The target is the valyl-tRNA synthetase tRNA-binding arm domain-containing protein from Oceanospirillaceae.

Target sequence: MEVDIRMPELKDKGQEIARIHEEVARLEDEIHRISNKLNNEGFISRVPAAMIEKEQKKRSAFLKKQEKLKEMLTTISG

Starting nanobody, numbered sequentially rather than by an antibody scheme: QVQLVESGGGLVQPGRSLRLSCAASGYTISTRSVAWYRQAPGKQRELVASIYSGGSTFYADSVKGRFTISRDNGKNTVYLQMNSLKPEDTAVYYCNVHLPKYWGQGTQVTVSS

This is the structural model for those sequences.
């Protein structure tokens, strides 16, 4: 059993797993959206390099958060 | 219009297998996160298994080693192979896609002697 102030009640373990899953899926959609922009040559050729860097940093942050959440799912379930 | 249709449920004896399908129309799910949930009478809906766009999977402890989630590239379909079924697996099974959020109507699985 994991006891942490960020963990909800023990009896709600299944609900917390579902919430974490939903956030992983949400981040996946955001990462997909950014990746589609960055793979679009029309977009890349039109926007300043600083904006491209901003999108790359945002995607990197989302990927890092997503991997942390996936790890939490594994830890909570077992 | 977007629809998710679950199929493959039924009444089976303990120890038997079933394969559930989640077929989508009007939406491409083959590259998206898809999850199977189940809800037994009087209980909260619970996550059973999920598959993510990168191919990684998650399983609830109660089904690990017995259930396998997979997808068929090109058929826009996600499957849940359920082996070694137990009475505790009795529930309505739903598939779900997060964004946009869609739920199927569910398929009943009953495991009983």
């Amino acid at each position: 059993m994991e006891v942490d102030i960020r963990m909800p009640e023990l009896k709600d373990k299944g609900q917390e797993i579902a919430r974490i899953h939903e956030e992983v899926a949400r981040l996946e959609d955001e990462i997909h959206r950014i990746s589609n922009k960055l793979n679009n040559e029309g977009f890349i050729s039109r926007v300043p390099a600083a904006m491209i860097e901003k999108e790359q940093k945002k995607r990197s942050a989302f990927l890092k958060k997503q991997e942390k959440l996936k790890e939490m799912l594994t830890t909570i379930s077992g | 219009q977007v629809q998710l249709v679950e199929s493959g449920g039924g009444l089976v004896q303990p120890g038997r297998s079933l394969r559930l399908s989640c077929a989508a129309s009007g939406y491409t799910i083959s590259t998206r996160s898809v999850a199977w949930y189940r809800q037994a009478p009087g209980k909260q809906r619970e996550l059973v298994a999920s598959i993510y766009s990168g191919g990684s999977t998650f399983y609830a402890d109660s089904v690990k080693g017995r259930f396998t989630i997979s997808r068929d590239n090109g058929k826009n379909t996600v499957y849940l192979q359920m082996n070694s079924l137990k009475p505790e697996d009795t529930a309505v099974y739903y598939c779900n896609v997060h964004l946009p959020k869609y739920w199927g109507q569910g398929t009943q699985v009953t495991v009983s002697s």

Every structure and binding outcome here comes from computation rather than experiment.

## Round 1

Should Ser50→Thr with Lys101→Trp be considered a gain-of-binding variant?

Result: No, it is predicted to lose binding heavily. Lys101 in CDR3 forms a salt bridge with target Glu22 that tryptophan cannot make, while Ser50 only grazes target His21. The variant has no reliable pose, so the cause is uncertain.

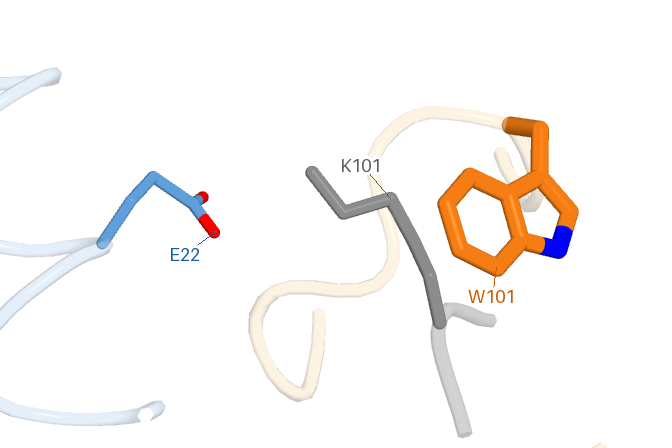
Lys101→Trp laid onto the earlier pose near target Glu22, with the old side chain gray, the new one orange and the target blue. Each close-up shows one of several predicted models, with close polar atoms joined by dashes; the description keeps to bonds found in a majority of the models.

## Round 2

If the Arg32→Lys, Tyr52→His variant were made, would it lose grip on the target?

Result: Yes, its predicted grip would loosen greatly. Arg32 pairs with target Asp29, and Tyr52 hydrogen-bonds to target His21 while resting against it and Val24. The shorter replacements may not reach these partners, but no dependable pose emerges.

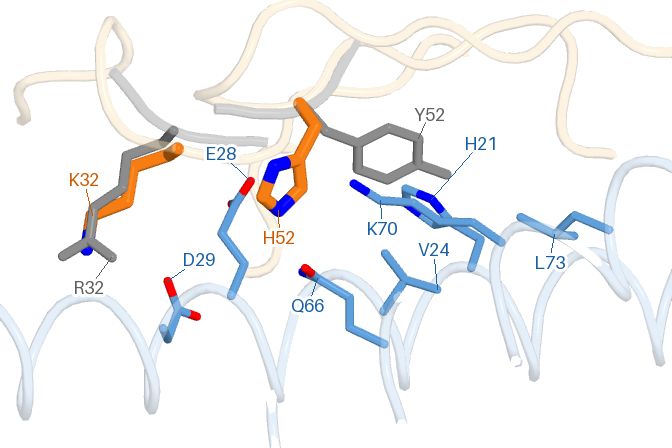
Tyr52→His and Arg32→Lys laid onto the earlier pose, near target His21, Val24 and Asp29.

## Round 3

What is the expected binding outcome of Tyr59→His?

Result: Probably unchanged binding. Tyr59 in CDR2 only brushes target Ser77, so histidine's lack of a lasting contact seems to cost little.

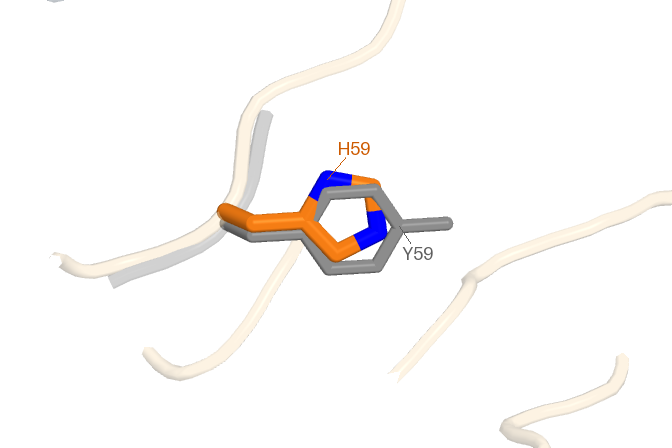
Tyr59→His, with no target residue close enough to draw.

## Round 4

Does Thr31→Asn with Ser53→Asp strengthen the binder's hold?

Result: Yes, it strengthens predicted binding, and both mutations enter the working design. Thr31 in CDR1 hardly reaches target His32, whereas Asn31 packs against it and adds a backbone hydrogen bond. Asp53 gives up serine's hydrogen bonds to target Glu28 and brings a like charge near it, but gains a backbone hydrogen bond to target Lys70. Neither mutation can be credited alone.

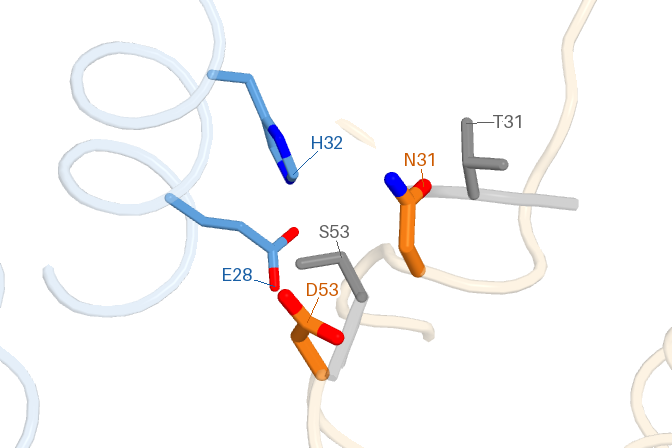
Ser53→Asp and Thr31→Asn beside target Glu28 and His32.

## Round 5

What impact do Tyr52→Ser and Leu99→Asn have on binding strength?

Result: Predicted strength decreases sharply, with no convincing pose. Leu99 has no stable contact in the working design, so suspicion falls on losing the Tyr52 ring, which lies against target His21, Val24, Lys70 and Leu73.

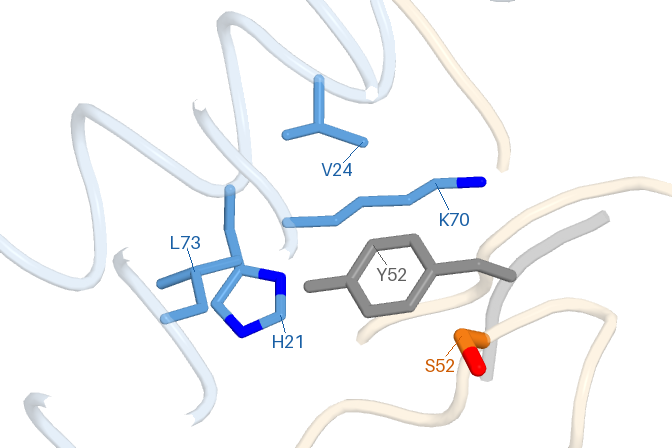
Tyr52→Ser among target His21, Val24, Lys70 and Leu73.

## Round 6

Would the Ala35→Lys, Tyr52→Asn variant outcompete the working design?

Result: No, it is predicted to lose by a wide margin. Lysine may crowd the spot where Ala35 meets target His21, and asparagine lacks tyrosine's broad packing surface. Without a trustworthy pose, both explanations are tentative.

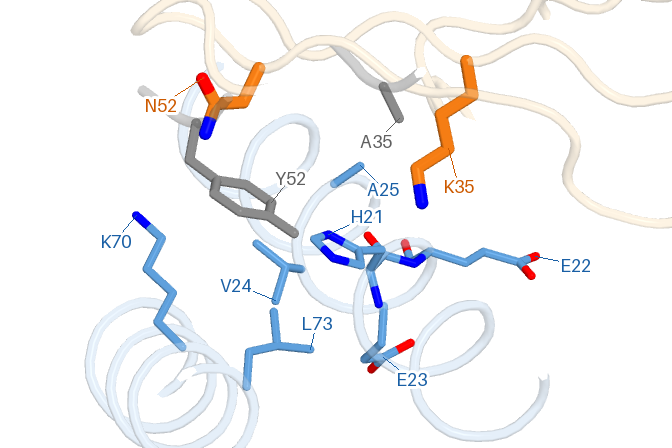
Tyr52→Asn and Ala35→Lys near target His21, Val24 and Ala25.

## Round 7

Should Ser50→Phe with Ser56→Asn be considered a gain-of-binding variant?

Result: No, modelled binding falls steeply. These CDR2 serines lightly touch target His21 and Lys70, respectively. Phenylalanine may be too bulky beside that histidine, though the variant cannot be placed reliably.

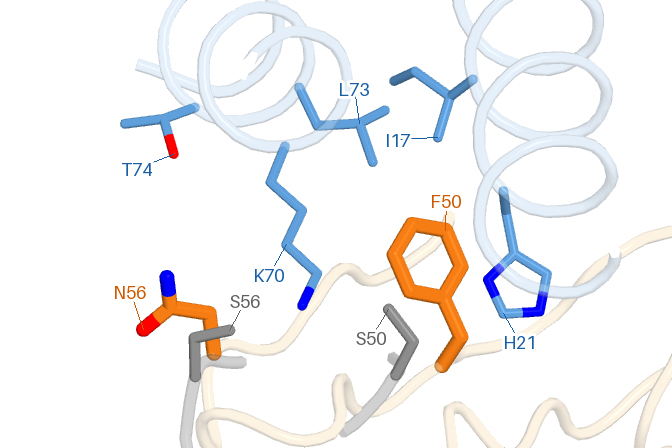
Ser50→Phe and Ser56→Asn near target Ile17, His21 and Lys70.

## Round 8

If the Ala35→Pro variant were made, would it lose grip?

Result: Yes, its grip is expected to loosen. Proline still sits against target His21, but binder Asp53 loses its backbone hydrogen bond to target Lys70. Proline's rigid ring and missing amide hydrogen may disturb the nearby backbone.

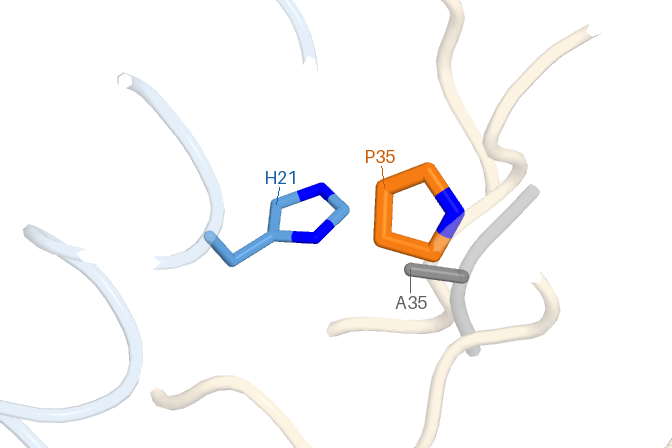
Ala35→Pro beside target His21.

## Round 9

What is the expected binding outcome of Tyr59→Leu?

Result: Probably unchanged binding. Leucine skims target Ser77 just as tyrosine does. Binder Asp61 gains contact with that serine, to no evident benefit.

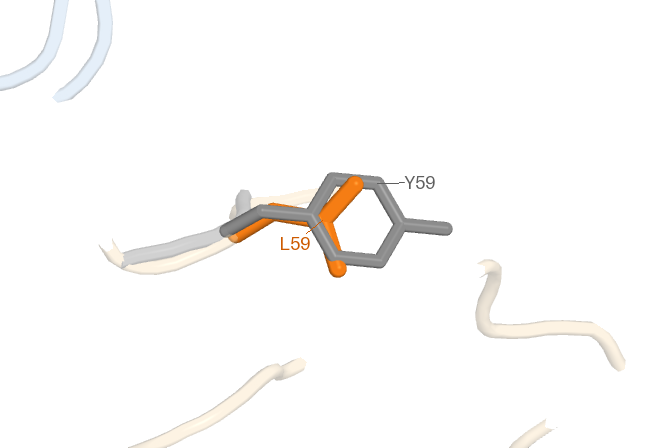
Tyr59→Leu, with no target residue near enough to show.

## Round 10

Does Arg32→Gln strengthen the binder's hold?

Result: No, predicted binding stays roughly where it is. Glutamine gives up the salt bridge to target Asp29 and only grazes target Glu28 and His32. Binder Tyr52 also loses contact with target Leu73, and binder Asp53 its bond to target Lys70. These contacts appear dispensable here.

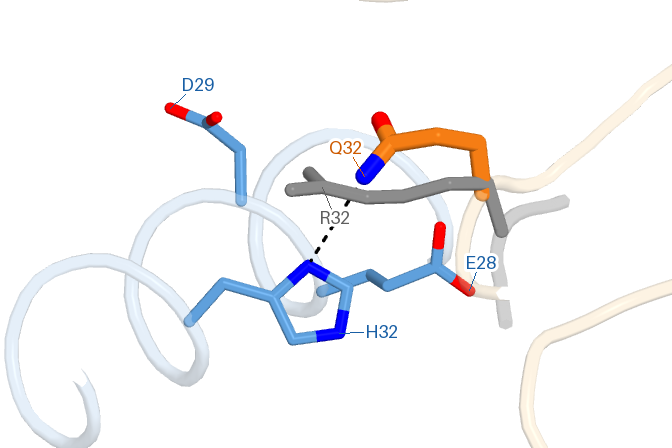
Arg32→Gln near target Glu28, Asp29 and His32.

## Round 11

What impact does Tyr52→Trp have on binding strength?

Result: Computed strength decreases greatly, and no credible pose remains. This lone mutation shows that an aromatic ring is not enough. The site around target His21 and Val24 probably suits tyrosine's size and hydrogen-bonding hydroxyl.

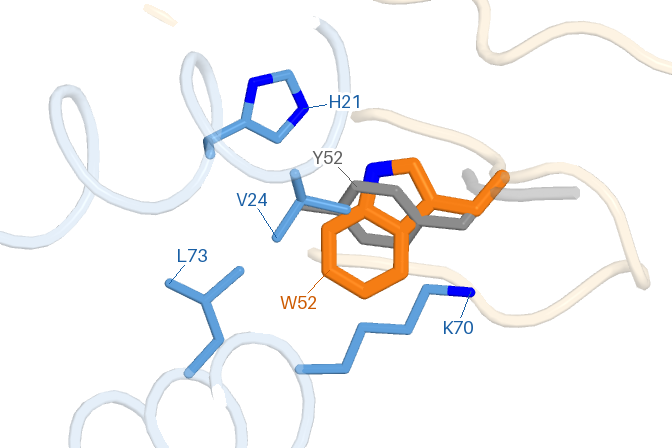
Tyr52→Trp among target His21, Val24, Lys70 and Leu73.

## Round 12

Would the Ala35→Ser, Phe58→Val variant outcompete the working design?

Result: No, it is predicted to fall far behind. Phe58 covers target Ile17, Leu73 and Ser77, a largely hydrophobic patch that valine may be too small to span. Serine also adds polarity beside target His21. No reliable pose helps apportion the loss.

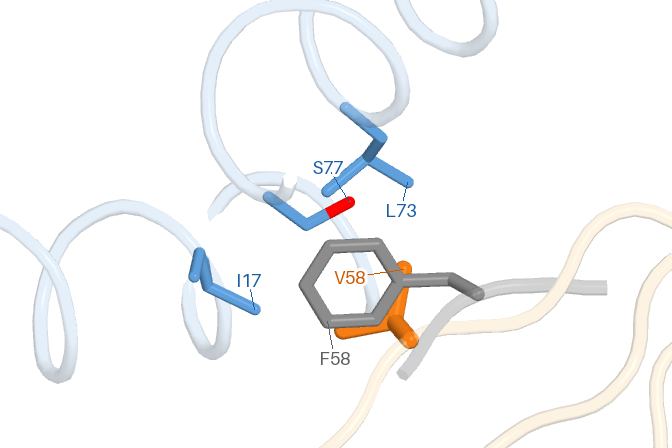
Phe58→Val near target Ile17, Leu73 and Ser77.

## Round 13

Should Asn31→Asp with Ser33→Val be considered a gain-of-binding variant?

Result: No, a large loss is predicted. Both positions still touch the target, but Asp31 lacks the backbone hydrogen bond to target His32, and Val33 loses serine's hydrogen bonds to target Glu28. Binder Arg32 also parts from target Asp29. Packing apparently cannot replace this polar network.

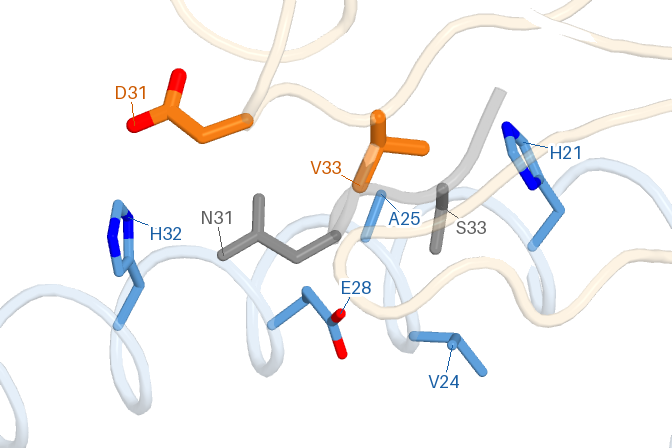
Ser33→Val and Asn31→Asp near target Ala25, Glu28 and His32.

## Round 14

If the Ser56→Asp, Tyr59→Phe variant were made, would it lose grip?

Result: No, its predicted grip would tighten, and both mutations are kept. Where serine merely brushes target Lys70, Asp56 packs against it and forms a salt bridge, despite the like charge of target Glu67 nearby. Phe59 still only skims target Ser77, making the bridge the likelier cause, though it is not tested alone. Elsewhere, binder Asp61, His98 and Leu99 gain contacts, while Tyr52 and Asp53 lose some.

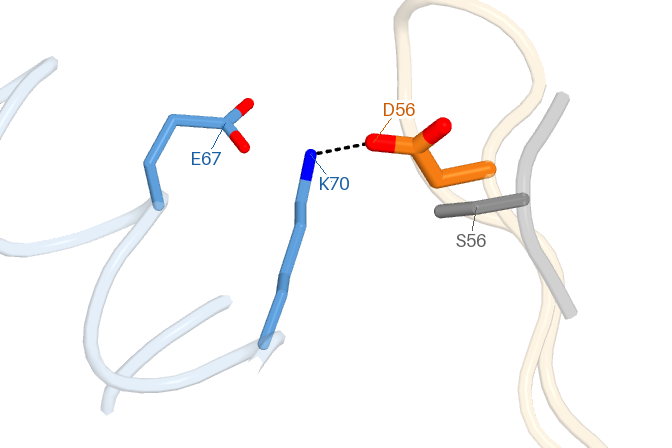
Ser56→Asp beside target Glu67 and Lys70.

## Round 15

What is the expected binding outcome of Asn31→Tyr with Arg32→Ser?

Result: Probably much diminished binding, with no dependable pose. Both original residues hydrogen-bond to target His32, and Arg32 also pairs with target Asp29. Replacing them together may release this end of CDR1.

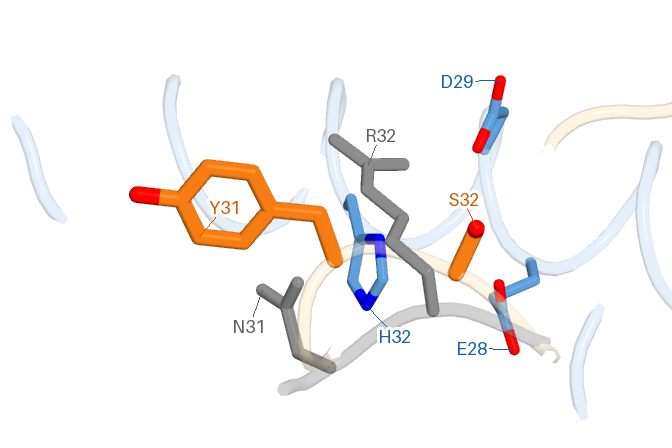
Arg32→Ser and Asn31→Tyr laid onto the earlier pose, near target Glu28, Asp29 and His32.

## Round 16

Does Arg32→Ser with Tyr52→Phe strengthen the binder's hold?

Result: No, modelled binding gets much weaker. Phe52 keeps the ring packing but loses the hydrogen bond to target His21, which binder Ser50 now engages. Ser32 loses contact with target Asp29 and His32, and binder Asp56 stops packing against target Lys70. Since glutamine is tolerated at 32 in round 10, the missing hydroxyl is a plausible cause, but serine may also contribute.

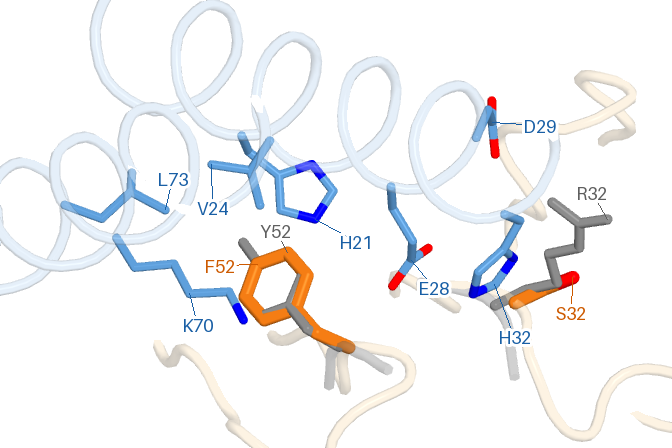
Tyr52→Phe and Arg32→Ser near target His21, Val24, Asp29 and His32.

## Round 17

What impact does Leu99→Val have on binding strength?

Result: Predicted strength increases, and Val99 joins the working design. Like leucine, it rests against target Arg26 and Asp29, while binder Arg32 loses its hold on target His32. The contacts do not explain the gain.

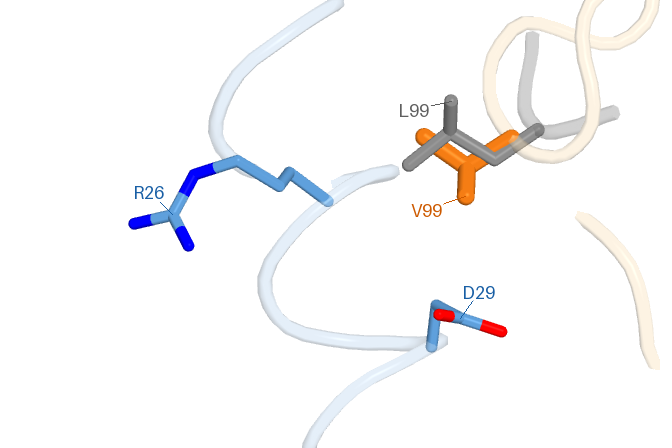
Leu99→Val beside target Arg26 and Asp29.

## Round 18

Would the Ser50→Gly, Phe59→Ile variant outcompete the working design?

Result: No, it is expected to lose heavily. Gly50 still grazes target His21, and Ile59 loses a faint contact with target Ser77. Binder Arg32 regains packing with target His32, while binder Asp53 nears the like charge of target Glu28. These small shifts hardly explain the loss, though glycine may make CDR2 too flexible.

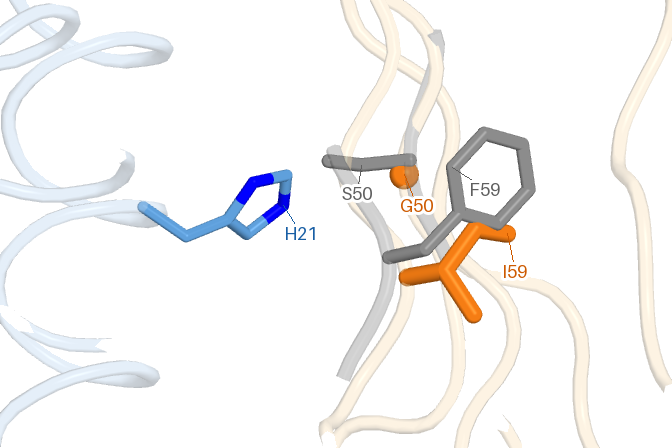
Ser50→Gly and Phe59→Ile, shown with target His21.

## What the target wants

The best design carries Thr31→Asn, Ser53→Asp, Ser56→Asp, Tyr59→Phe and Leu99→Val. It has a confidently modelled interface and is predicted to bind far better than the start.

Final sequence: QVQLVESGGGLVQPGRSLRLSCAASGYTISNRSVAWYRQAPGKQRELVASIYDGGDTFFADSVKGRFTISRDNGKNTVYLQMNSLKPEDTAVYYCNVHVPKYWGQGTQVTVSS

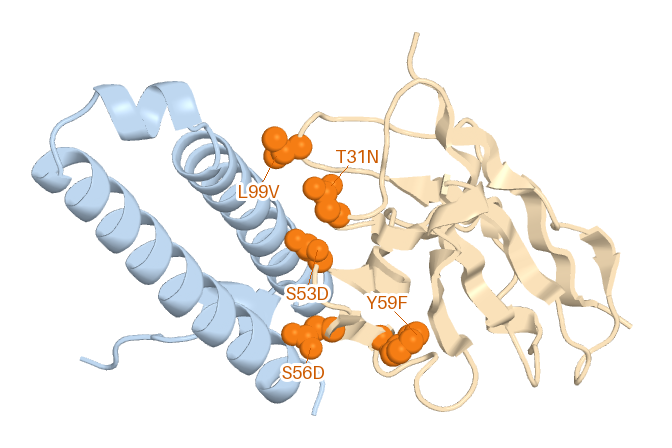
The final complex, with the target pale blue, the binder pale orange and the mutated side chains as orange spheres.

The predictions favor a binder built around target His21, with tyrosine at 52 supplying a ring and a hydrogen bond, and small residues, Ala35 and Ser50, alongside. They favor Phe58 over the patch at target Ile17 and Leu73, and hydrogen-bonding Ser33, Asn31 and Asp53 facing target Glu28 and His32. An aspartate at 56 appears to suit target Lys70, and valine is preferred to leucine at 99. Position 59 is more forgiving, and 32 accepts glutamine.

The clearest changes to avoid are tryptophan at 52 and proline at 35, each unfavorable alone. Every other replacement of Tyr52, and every variant altering Ser33, Ser50, Phe58 or Lys101, also fares much worse in the predictions, although always alongside a second mutation that may share the blame.